The target is a DUF4174 domain-containing protein from Rhodobacterales: MPALACATTMATGPAMSDDGLFRELDADGGALEALQWRSRPVLVFTDDPANAAYRAQLAMLRETRSGLEERDIIVFRDTGPGGSLRARLQVEAFTLVLIGKDGGVKLRADHPVAPESLFSTIDRMPMRQREMSGE

The starting binder is an antibody Fv: VH: QVQLQQSGPRLVRPSQTLSLTCAISGDSISTGGNLWSWIRQSPSRGLEWLGRTFYRENWKNDYAVSVKSRITVNPDTSRNQFTLQLNSVTPEDTALYYCARLLTTVLANGFDYWGQGTLVTVSS VL: QSALTQPASVSGSPGQSITISCTGTSSDIEYGGSLSWYQQHPDKAPKVLLYDVSKRPSGVSSRFSGSKSGNTASLTISGLQAEDQADYHCSSNPDESEYVFGGGTKLTVL

A model of the two together, with the target as the first chain:
């Protein structure tokens, strides 16, 4: 695979930083500021890494790496007790948040979201449509 | 502190082009994180976002679907200003036009500085 | 057209609390979209009161607070004062580009 040759080995959860698609979320969200206008963060929160919804959500996202890359998605995991970002987003249990390139929340769910639904939400956006047409 | 000063004709005939200018002081039009926008207000439609220009590696535009076929927003970096052109106007385009800065950061955005407003009448 | 619905008017007496609602679709309010509120006095440009549902910019009184539940966002003004008499607009950004505004609510202070 010529585009980021490490993608074929991304089956393991803990070693996901080698291509940058799956990262740990810092408690204050500072890493997200550097990504504005470049990427669409998908934040996946849990208080328990064994939570079934959390595991199912990450498993589904890992099966759609090309769809994530095409849409400039970076998946951030947060399994710890919160800092300012969790308070700001009012996270209390399993939560998925999609942040657009403009930095705004575009989707929030308290249940697992099929990647196809996530992709269709993004694909309806004017900026995504321009990206697909080559603008 | 940022100030936005509007100028342009206040009377436009139907089928002609509405043109307005917004001059920026206290900030650069090329500053990252700032989006330079046009919003209009009428009694029948309330506030209506029209479009914007902003710099990210190159100049980009976003336009409201309702006016996309008729609108152009252009930066002028040498004069630190941006313009609105709205083609083929009708009396329904009569409104109070504002330029505004959209400040965006992760999880926070809003139109934090506004021009003084220009009432444009489209009359035959 | 406005995708966000606000009451046309509300009124209250000095010292009371009032709430202005803003109702939209799931994509406008419940699932996402940055939600903001603007105050507009007569013959003045709008002024941002709240970002991101409830965040106040510097210089905005803590009497202004915001919340959302389901497809409805709310602006609450506590300790109502005469200078609060104005129009109030909600706004949402459900995609990465467009902003939609509510029709506006005229607040009368009795």
């Amino acid at each position: 695979m010529p585009a980021l040759a490490c993608a074929t080995t991304m089956a393991t959860g803990p070693a996901m930083s080698d291509d940058g698609l799956f990262r740990e979320l810092d408690a204050d969200g500072g890493a997200l500021e550097a990504l504005q206008w470049r990427s669409r963060p998908v934040l996946v929160f849990t208080d328990d890494p064994a939570n079934a919804a959390y595991r199912a959500q990450l498993a589904m996202l890992r099966e759609t790496r090309s769809g994530l890359e095409e849409r400039d998605i970076i998946v951030f995991r947060d399994t710890g007790p919160g800092g300012s970002l969790r308070a700001r987003l009012q996270v209390e249990a399993f939560t998925l948040v999609l942040i657009g390139k403009d930095g705004g929340v575009k989707l929030r769910a308290d249940h697992p979201v099929a990647p196809e639904s996530l992709f269709s939400t993004i694909d309806r956006m004017p900026m995504r449509q321009r990206e697909m047409s080559g603008e | 502190q940022v100030q936005l000063q509007q100028s342009g004709p206040r009377l436009v005939r139907p089928s002609q082009t509405l043109s307005l200018t917004c001059a920026i002081s206290g900030d650069s039009i090329s500053t990252g994180g700032n989006l330079w926008s046009w919003i209009r207000q009428s009694p029948s439609r309330g506030l209506e976002w029209l479009g914007r220009t902003f710099y990210r590696e190159n100049w980009k535009n976003d336009y409201a679907v309702s006016v996309k076929s008729r609108i152009t927003v252009n930066p002028d970096t040498s004069r630190n200003q941006f313009t609105l052109q709205l083609n083929s106007v009708t009396p329904e385009d009569t409104a109070l036009y504002y330029c505004a800065r959209l400040l965006t950061t992760v999880l926070a955005n809003g139109f934090d500085y506004w021009g003084q407003g220009t009432l444009v009448t489209v009359s035959s | 057209q406005s995708a966000l619905t606000q009451p046309a008017s509300v009124s209250g007496s000095p010292g009371q609390s009032i709430t202005i609602s803003c109702t939209g679709t799931s994509s406008d309010i419940e699932y996402g979209g940055s939600l903001s509120w603007y105050q507009q006095h007569p013959d003045k440009a709008p002024k941002v009161l709240l970002y991101d549902v409830s965040k106040r910019p510097s210089g905005v009184s803590s009497r202004f607070s915001g919340s959302k539940s389901g497809n409805t966002a709310s602006l609450t003004i506590s300790g109502l004062q005469a200078e609060d008499q104005a129009d109030y607009h909600c706004s949402s950004n459900p995609d990465e580009s467009e902003y939609v505004f509510g029709g506006g609510t005229k607040l009368t202070v009795l």

At the site, the heavy chain covers target W37 and nonpolar residues including L32 and L89. The light chain runs along target V105 to R108 and reaches R40 and M125 to M127. Below, binder residues are marked heavy-chain or light-chain, and unmarked residues belong to the target. Numbering is sequential along each chain. All structures and binding effects here are computed rather than measured.

Is predicted binding better after light-chain S34W and P94E, or not?

Prediction: It is worse, and the starting design stays. Light-chain W34 lies against G104, which the serine only grazes, while light-chain E94 loses the proline's faint contact with M125. Backbone hydrogen bonds from light-chain G33 to V105 and light-chain N93 to K106 disappear. Added bulk or the loss of a rigid proline may shift these loops.

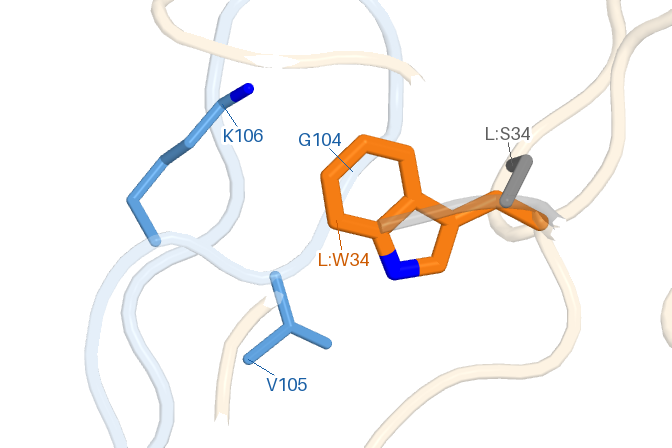
Light-chain S34W near G104, V105 and K106, with the old binder overlaid on the new pose, the old side chain gray, the new orange and the target blue. Here and below, any dashes link polar atoms that lie close in one sampled model; the text counts only contacts that most of the models share.

Is the light-chain G33N and E98T variant expected to bind less well than the starting design?

Prediction: No, it binds better, and both mutations carry forward. In CDR-L1, light-chain N33 keeps glycine's backbone hydrogen bond with V105 and adds packing against it. Light-chain position 98 has no stable target contact before or after. The extra packing is a plausible cause, but neither mutation is tested alone.

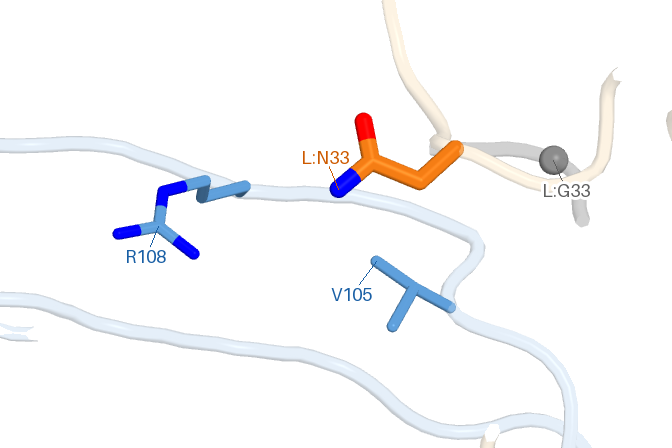
Light-chain G33N beside V105 and R108.

Do heavy-chain R56M and light-chain G32Y reduce modelled affinity?

Prediction: No, affinity seems steady, and neither is kept. In CDR-H2, methionine still rests against W37 but lacks arginine's hydrogen bond to that residue's backbone. Light-chain Y32 only brushes V105, so its ring adds little. Contacts elsewhere are both gained and lost, perhaps balancing out.

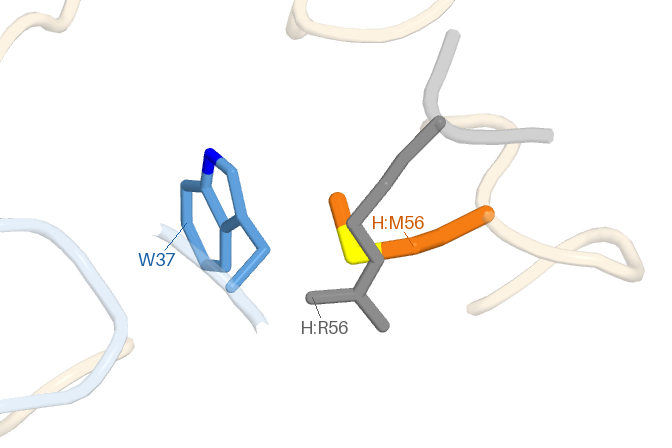
Heavy-chain R56M beside W37.

Is predicted binding better after light-chain Y31G and N33L, or not?

Prediction: It is about unchanged, and the best design so far stays. Light-chain G31 gives up tyrosine's packing on target L107 and its backbone hydrogen bonds with L107 and R108. Light-chain L33 still touches V105 but loses the backbone bond. The contacts do not explain why these losses cost so little.

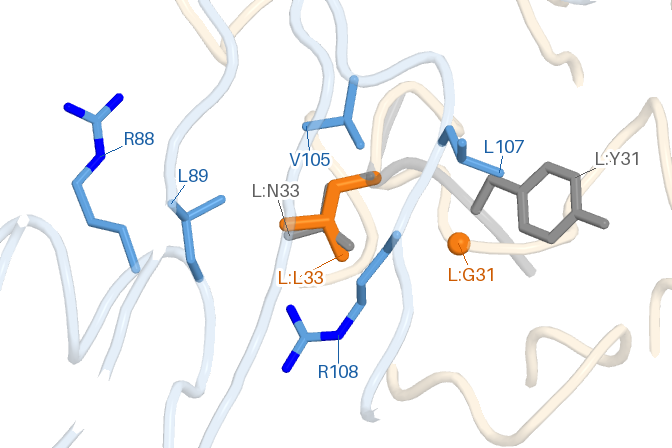
Light-chain Y31G and N33L near target V105, L107 and R108, with the old binder overlaid on the new pose.

Is the heavy-chain F54Y and V106L variant expected to bind less well than the best design so far?

Prediction: No, about as well, and it is set aside. Tyrosine covers W37 as phenylalanine does. In CDR-H3, leucine retains valine's contacts with L32, E33 and R88 and also reaches I99, while hydrogen bonds to Q36 and V105 drop out elsewhere. Both mutations largely preserve the existing chemistry, which may explain the tolerance.

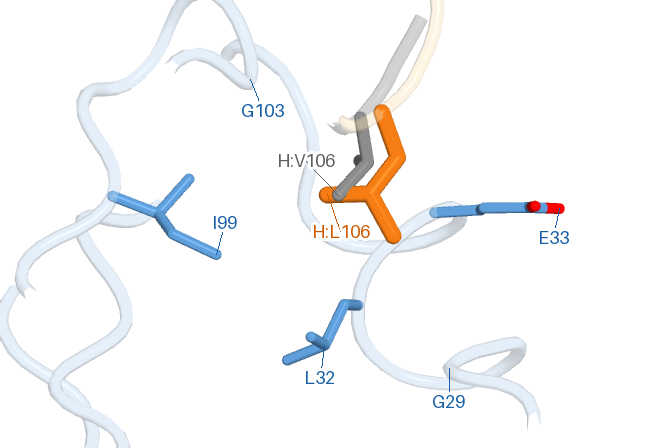
Heavy-chain V106L among L32, E33 and I99.

Do heavy-chain E57Y and light-chain S34L reduce computed affinity?

Prediction: No, it seems to hold level, and neither is kept. Glancing contacts become closer ones, tyrosine against R38 and leucine against G104. However, backbone hydrogen bonds to Q36, V105 and R108 are lost elsewhere, possibly offsetting the added packing.

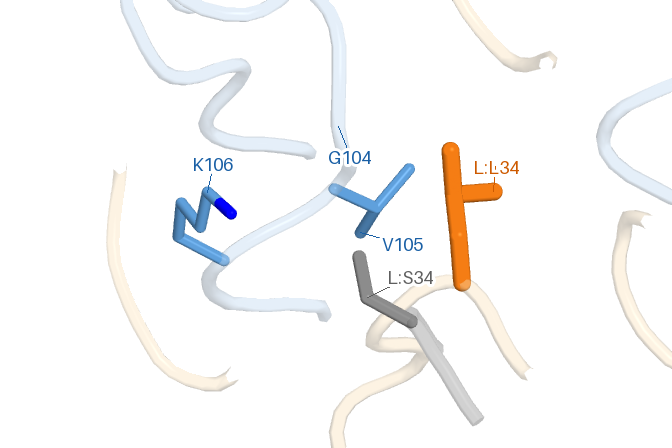
Light-chain S34L near G104, V105 and K106.

Is predicted binding better after light-chain K55E and D95Y, or not?

Prediction: It is worse, and both are dropped. Light-chain E55 loses lysine's marginal contact with R88. In CDR-L3, tyrosine extends the packing on M125 and P126 to R124, but aspartate's backbone hydrogen bond to K106 is gone. A small acidic residue may suit the vicinity of this lysine better, although either mutation could be responsible.

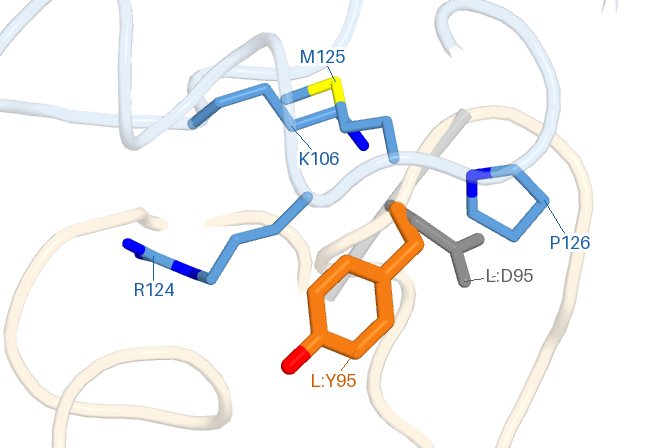
Light-chain D95Y among K106, R124, M125 and P126.

Is the variant with heavy-chain L107V and light-chain P94V expected to bind less well than the best design so far?

Prediction: Yes, less well, so it is discarded. Heavy-chain V107 keeps the contact with R88 and the backbone bond with G103, but the shorter side chain misses L89. Light-chain V94 has no consistent target contact, and backbone bonds to Q36, V105 and R108 vanish elsewhere. Lost hydrophobic reach may matter, as may the proline, whose replacement again accompanies a decline.

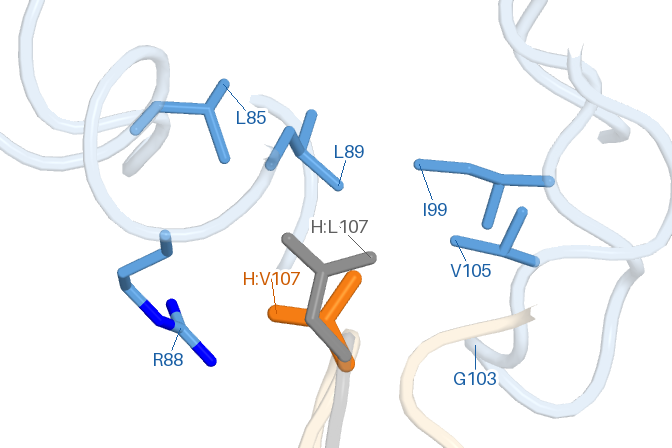
Heavy-chain L107V near L85, R88, L89 and G103.

Do heavy-chain R56F and light-chain K55Q reduce modelled affinity?

Prediction: No, affinity seems to increase, and both carry forward. Phenylalanine gives up arginine's hydrogen bond to the W37 backbone but lies against both W37 and R38. Light-chain Q55 no longer grazes R88. Each mutation removes a positive charge near a target arginine, so reduced repulsion, broader packing or both may outweigh the hydrogen bonds lost here and at Q36 and V105.

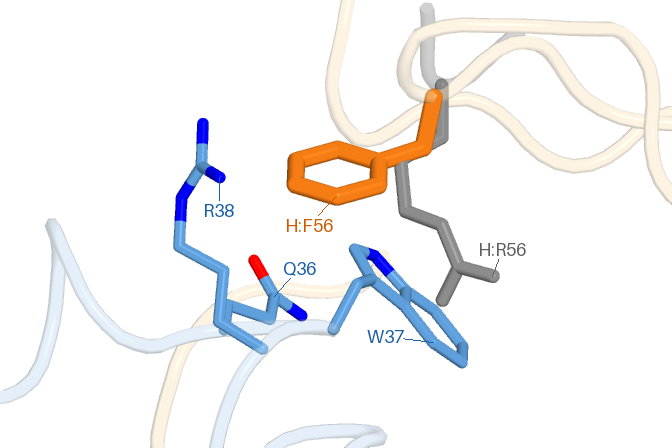
Heavy-chain R56F beside Q36, W37 and R38.

Is predicted binding better after light-chain D95G and S97D, or not?

Prediction: It is worse, and neither is kept. Glycine preserves the backbone bond to K106 but loses the packing on M125 and P126. Light-chain D97, replacing a loosely engaged serine, meets P126 and forms a salt bridge with R130. Both variants lacking light-chain D95 fall behind, suggesting that this aspartate matters and that an acid nearby is no substitute.

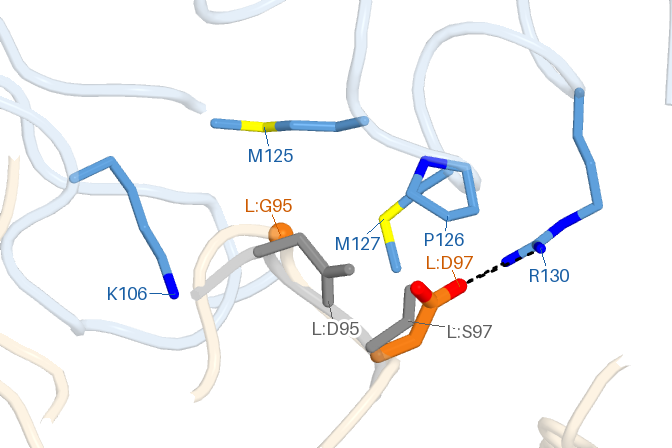
Light-chain D95G and S97D near K106, M125, P126 and R130.

Is the heavy-chain G32K and T104S variant expected to bind less well than the best design so far?

Prediction: No, about as well, and it is not adopted. Heavy-chain position 32 makes no lasting target contact with either residue. In CDR-H3, serine keeps threonine's hydrogen bond to the D102 backbone, as a shared hydroxyl allows, and adds bonds to Q36 without evident benefit.

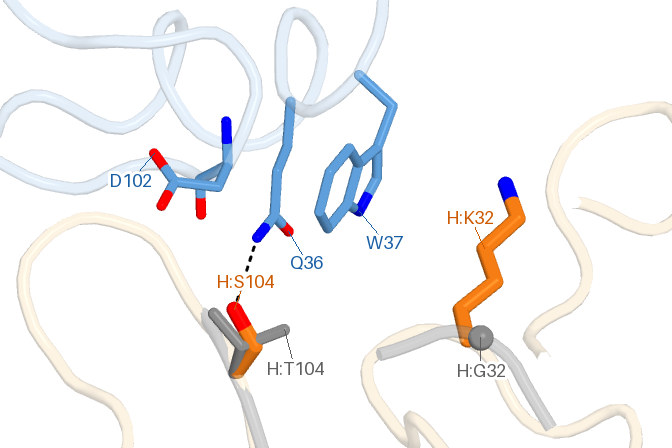
Heavy-chain T104S and G32K, shown with Q36, W37 and D102.

Do heavy-chain F54V and light-chain E96K reduce computed affinity?

Prediction: Yes, it seems to fall sharply, and both are rejected. The variant cannot be placed reliably on the target, so only the old contacts offer clues. Light-chain E96 forms a salt bridge with R40, hydrogen-bonds to the K101 backbone and nestles among G100, K101, M125 and M127. Lysine would plausibly turn attraction to R40 into repulsion. Heavy-chain F54V also removes a ring from W37 and may share responsibility.

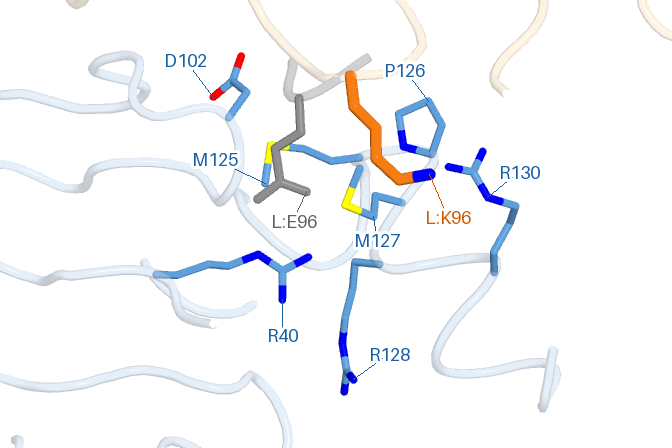
Light-chain E96K near R40, D102, M125 and M127, with the variant overlaid on the earlier design's pose.

Is predicted binding better after heavy-chain N109L and light-chain S97T, or not?

Prediction: It is much the same, and neither is kept. Leucine settles against D102, G103 and G104, where asparagine has no regular contact. Threonine, like serine, only skims P126, M127 and R130. Backbone bonds also appear elsewhere, so the contacts leave the lack of improvement unexplained.

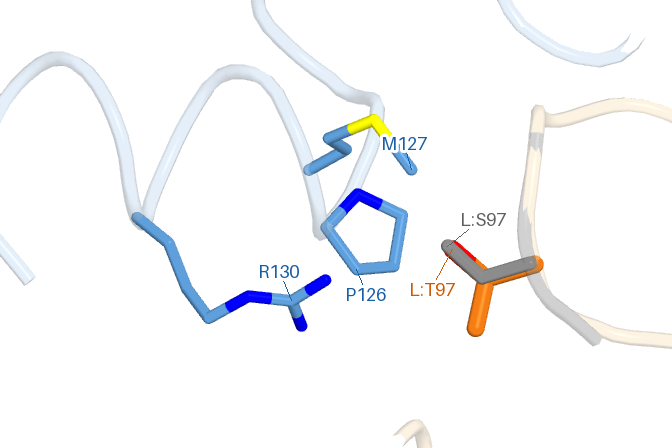
Light-chain S97T near P126, M127 and R130.

Is the variant with heavy-chain T104S and light-chain N93S expected to bind less well than the best design so far?

Prediction: No, about equally well, and it is set aside. Heavy-chain S104 again adds hydrogen bonds to Q36, while light-chain S93 loses asparagine's bonds to K106. Either these effects cancel or the asparagine contributes less than its contacts suggest.

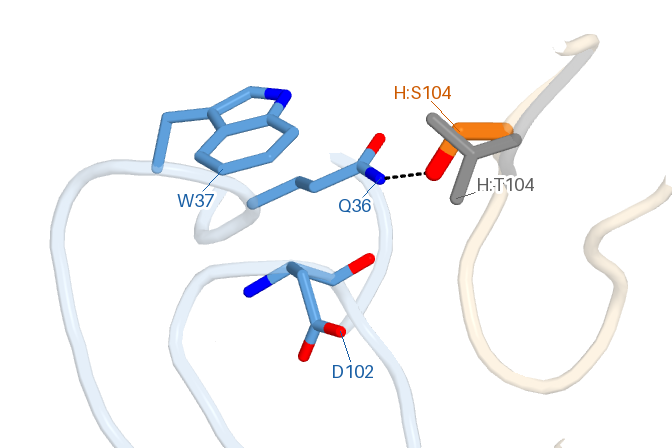
Heavy-chain T104S near Q36, W37 and D102.

Do heavy-chain T104S and light-chain S54N reduce modelled affinity?

Prediction: No, affinity seems steady, and neither is kept. Light-chain position 54, in CDR-L2, forms no persistent contact before or after. Heavy-chain S104 bonds to Q36 and the D102 backbone. Level outcomes with three different partner mutations suggest that serine and threonine are interchangeable here.

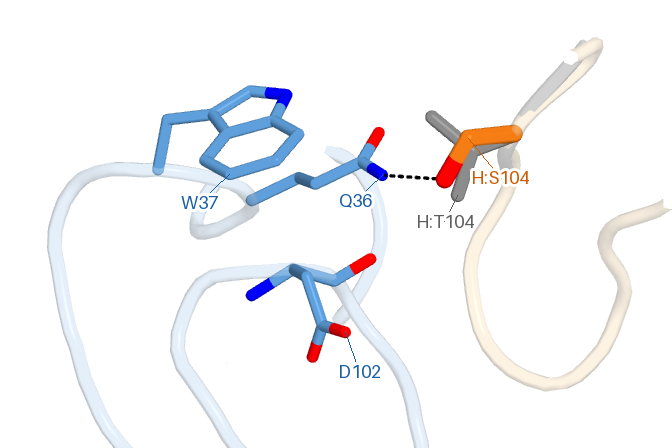
Heavy-chain T104S beside Q36, W37 and D102.

Is predicted binding better after heavy-chain F56D and T104N, or not?

Prediction: It is about unchanged, and the best design so far stays. Aspartate still touches W37 and trades phenylalanine's packing on R38 for a salt bridge. Asparagine keeps the bond to the D102 backbone and also bonds to Q36. An opposite charge may serve as well as a ring beside R38.

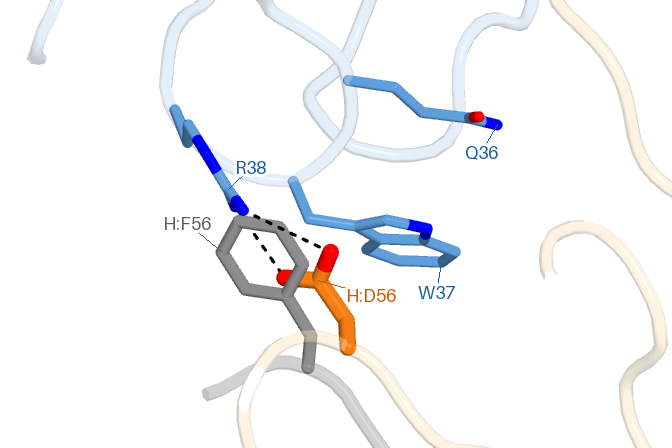
Heavy-chain F56D beside Q36, W37 and R38.

The best design overall carries heavy-chain R56F and light-chain G33N, K55Q and E98T. It is predicted to bind better than the start, with a confidently modelled interface.

Its sequence is: VH: QVQLQQSGPRLVRPSQTLSLTCAISGDSISTGGNLWSWIRQSPSRGLEWLGRTFYFENWKNDYAVSVKSRITVNPDTSRNQFTLQLNSVTPEDTALYYCARLLTTVLANGFDYWGQGTLVTVSS VL: QSALTQPASVSGSPGQSITISCTGTSSDIEYGNSLSWYQQHPDKAPKVLLYDVSQRPSGVSSRFSGSKSGNTASLTISGLQAEDQADYHCSSNPDESTYVFGGGTKLTVL

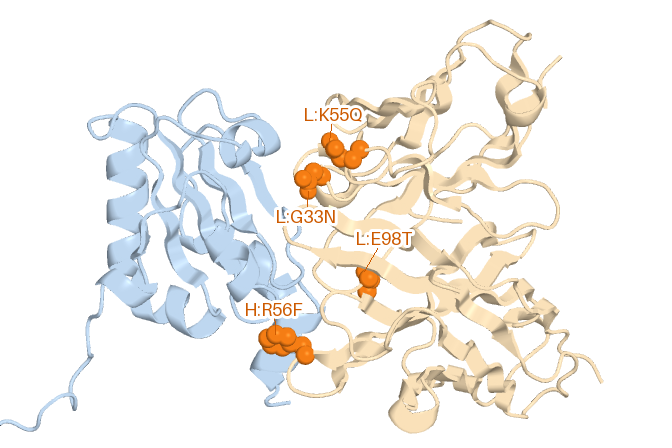
The final complex, with the target pale blue, the binder pale orange and the mutated side chains as orange spheres.

What does this target want from a binder? Because the mutations come in pairs, the preferences at individual positions are inferences. The predictions favor acidic side chains facing the target's basic ones: light-chain E96 at R40, light-chain D95 near K106, heavy-chain E57 at R38 and heavy-chain D62 at R130, though heavy-chain E57 appears replaceable and D62 of that chain is never varied. They also favor nonpolar cover, with heavy-chain L35 and an aromatic heavy-chain residue 54 on W37, valine or leucine at heavy-chain 106 against L32, and heavy-chain L107 reaching L89.

Heavy-chain 56 seems best served by a ring or an acid that engages R38 as well as W37. Heavy-chain 104 accepts small polar residues that bond to the D102 backbone, and light-chain 33 may benefit from a side chain that meets V105.

The predictions argue most strongly against reversing the charge at light-chain 96 while removing the ring at heavy-chain 54. They also caution against replacing light-chain P94 or D95 and against shortening heavy-chain L107. Extra contacts alone often leave predicted binding unchanged.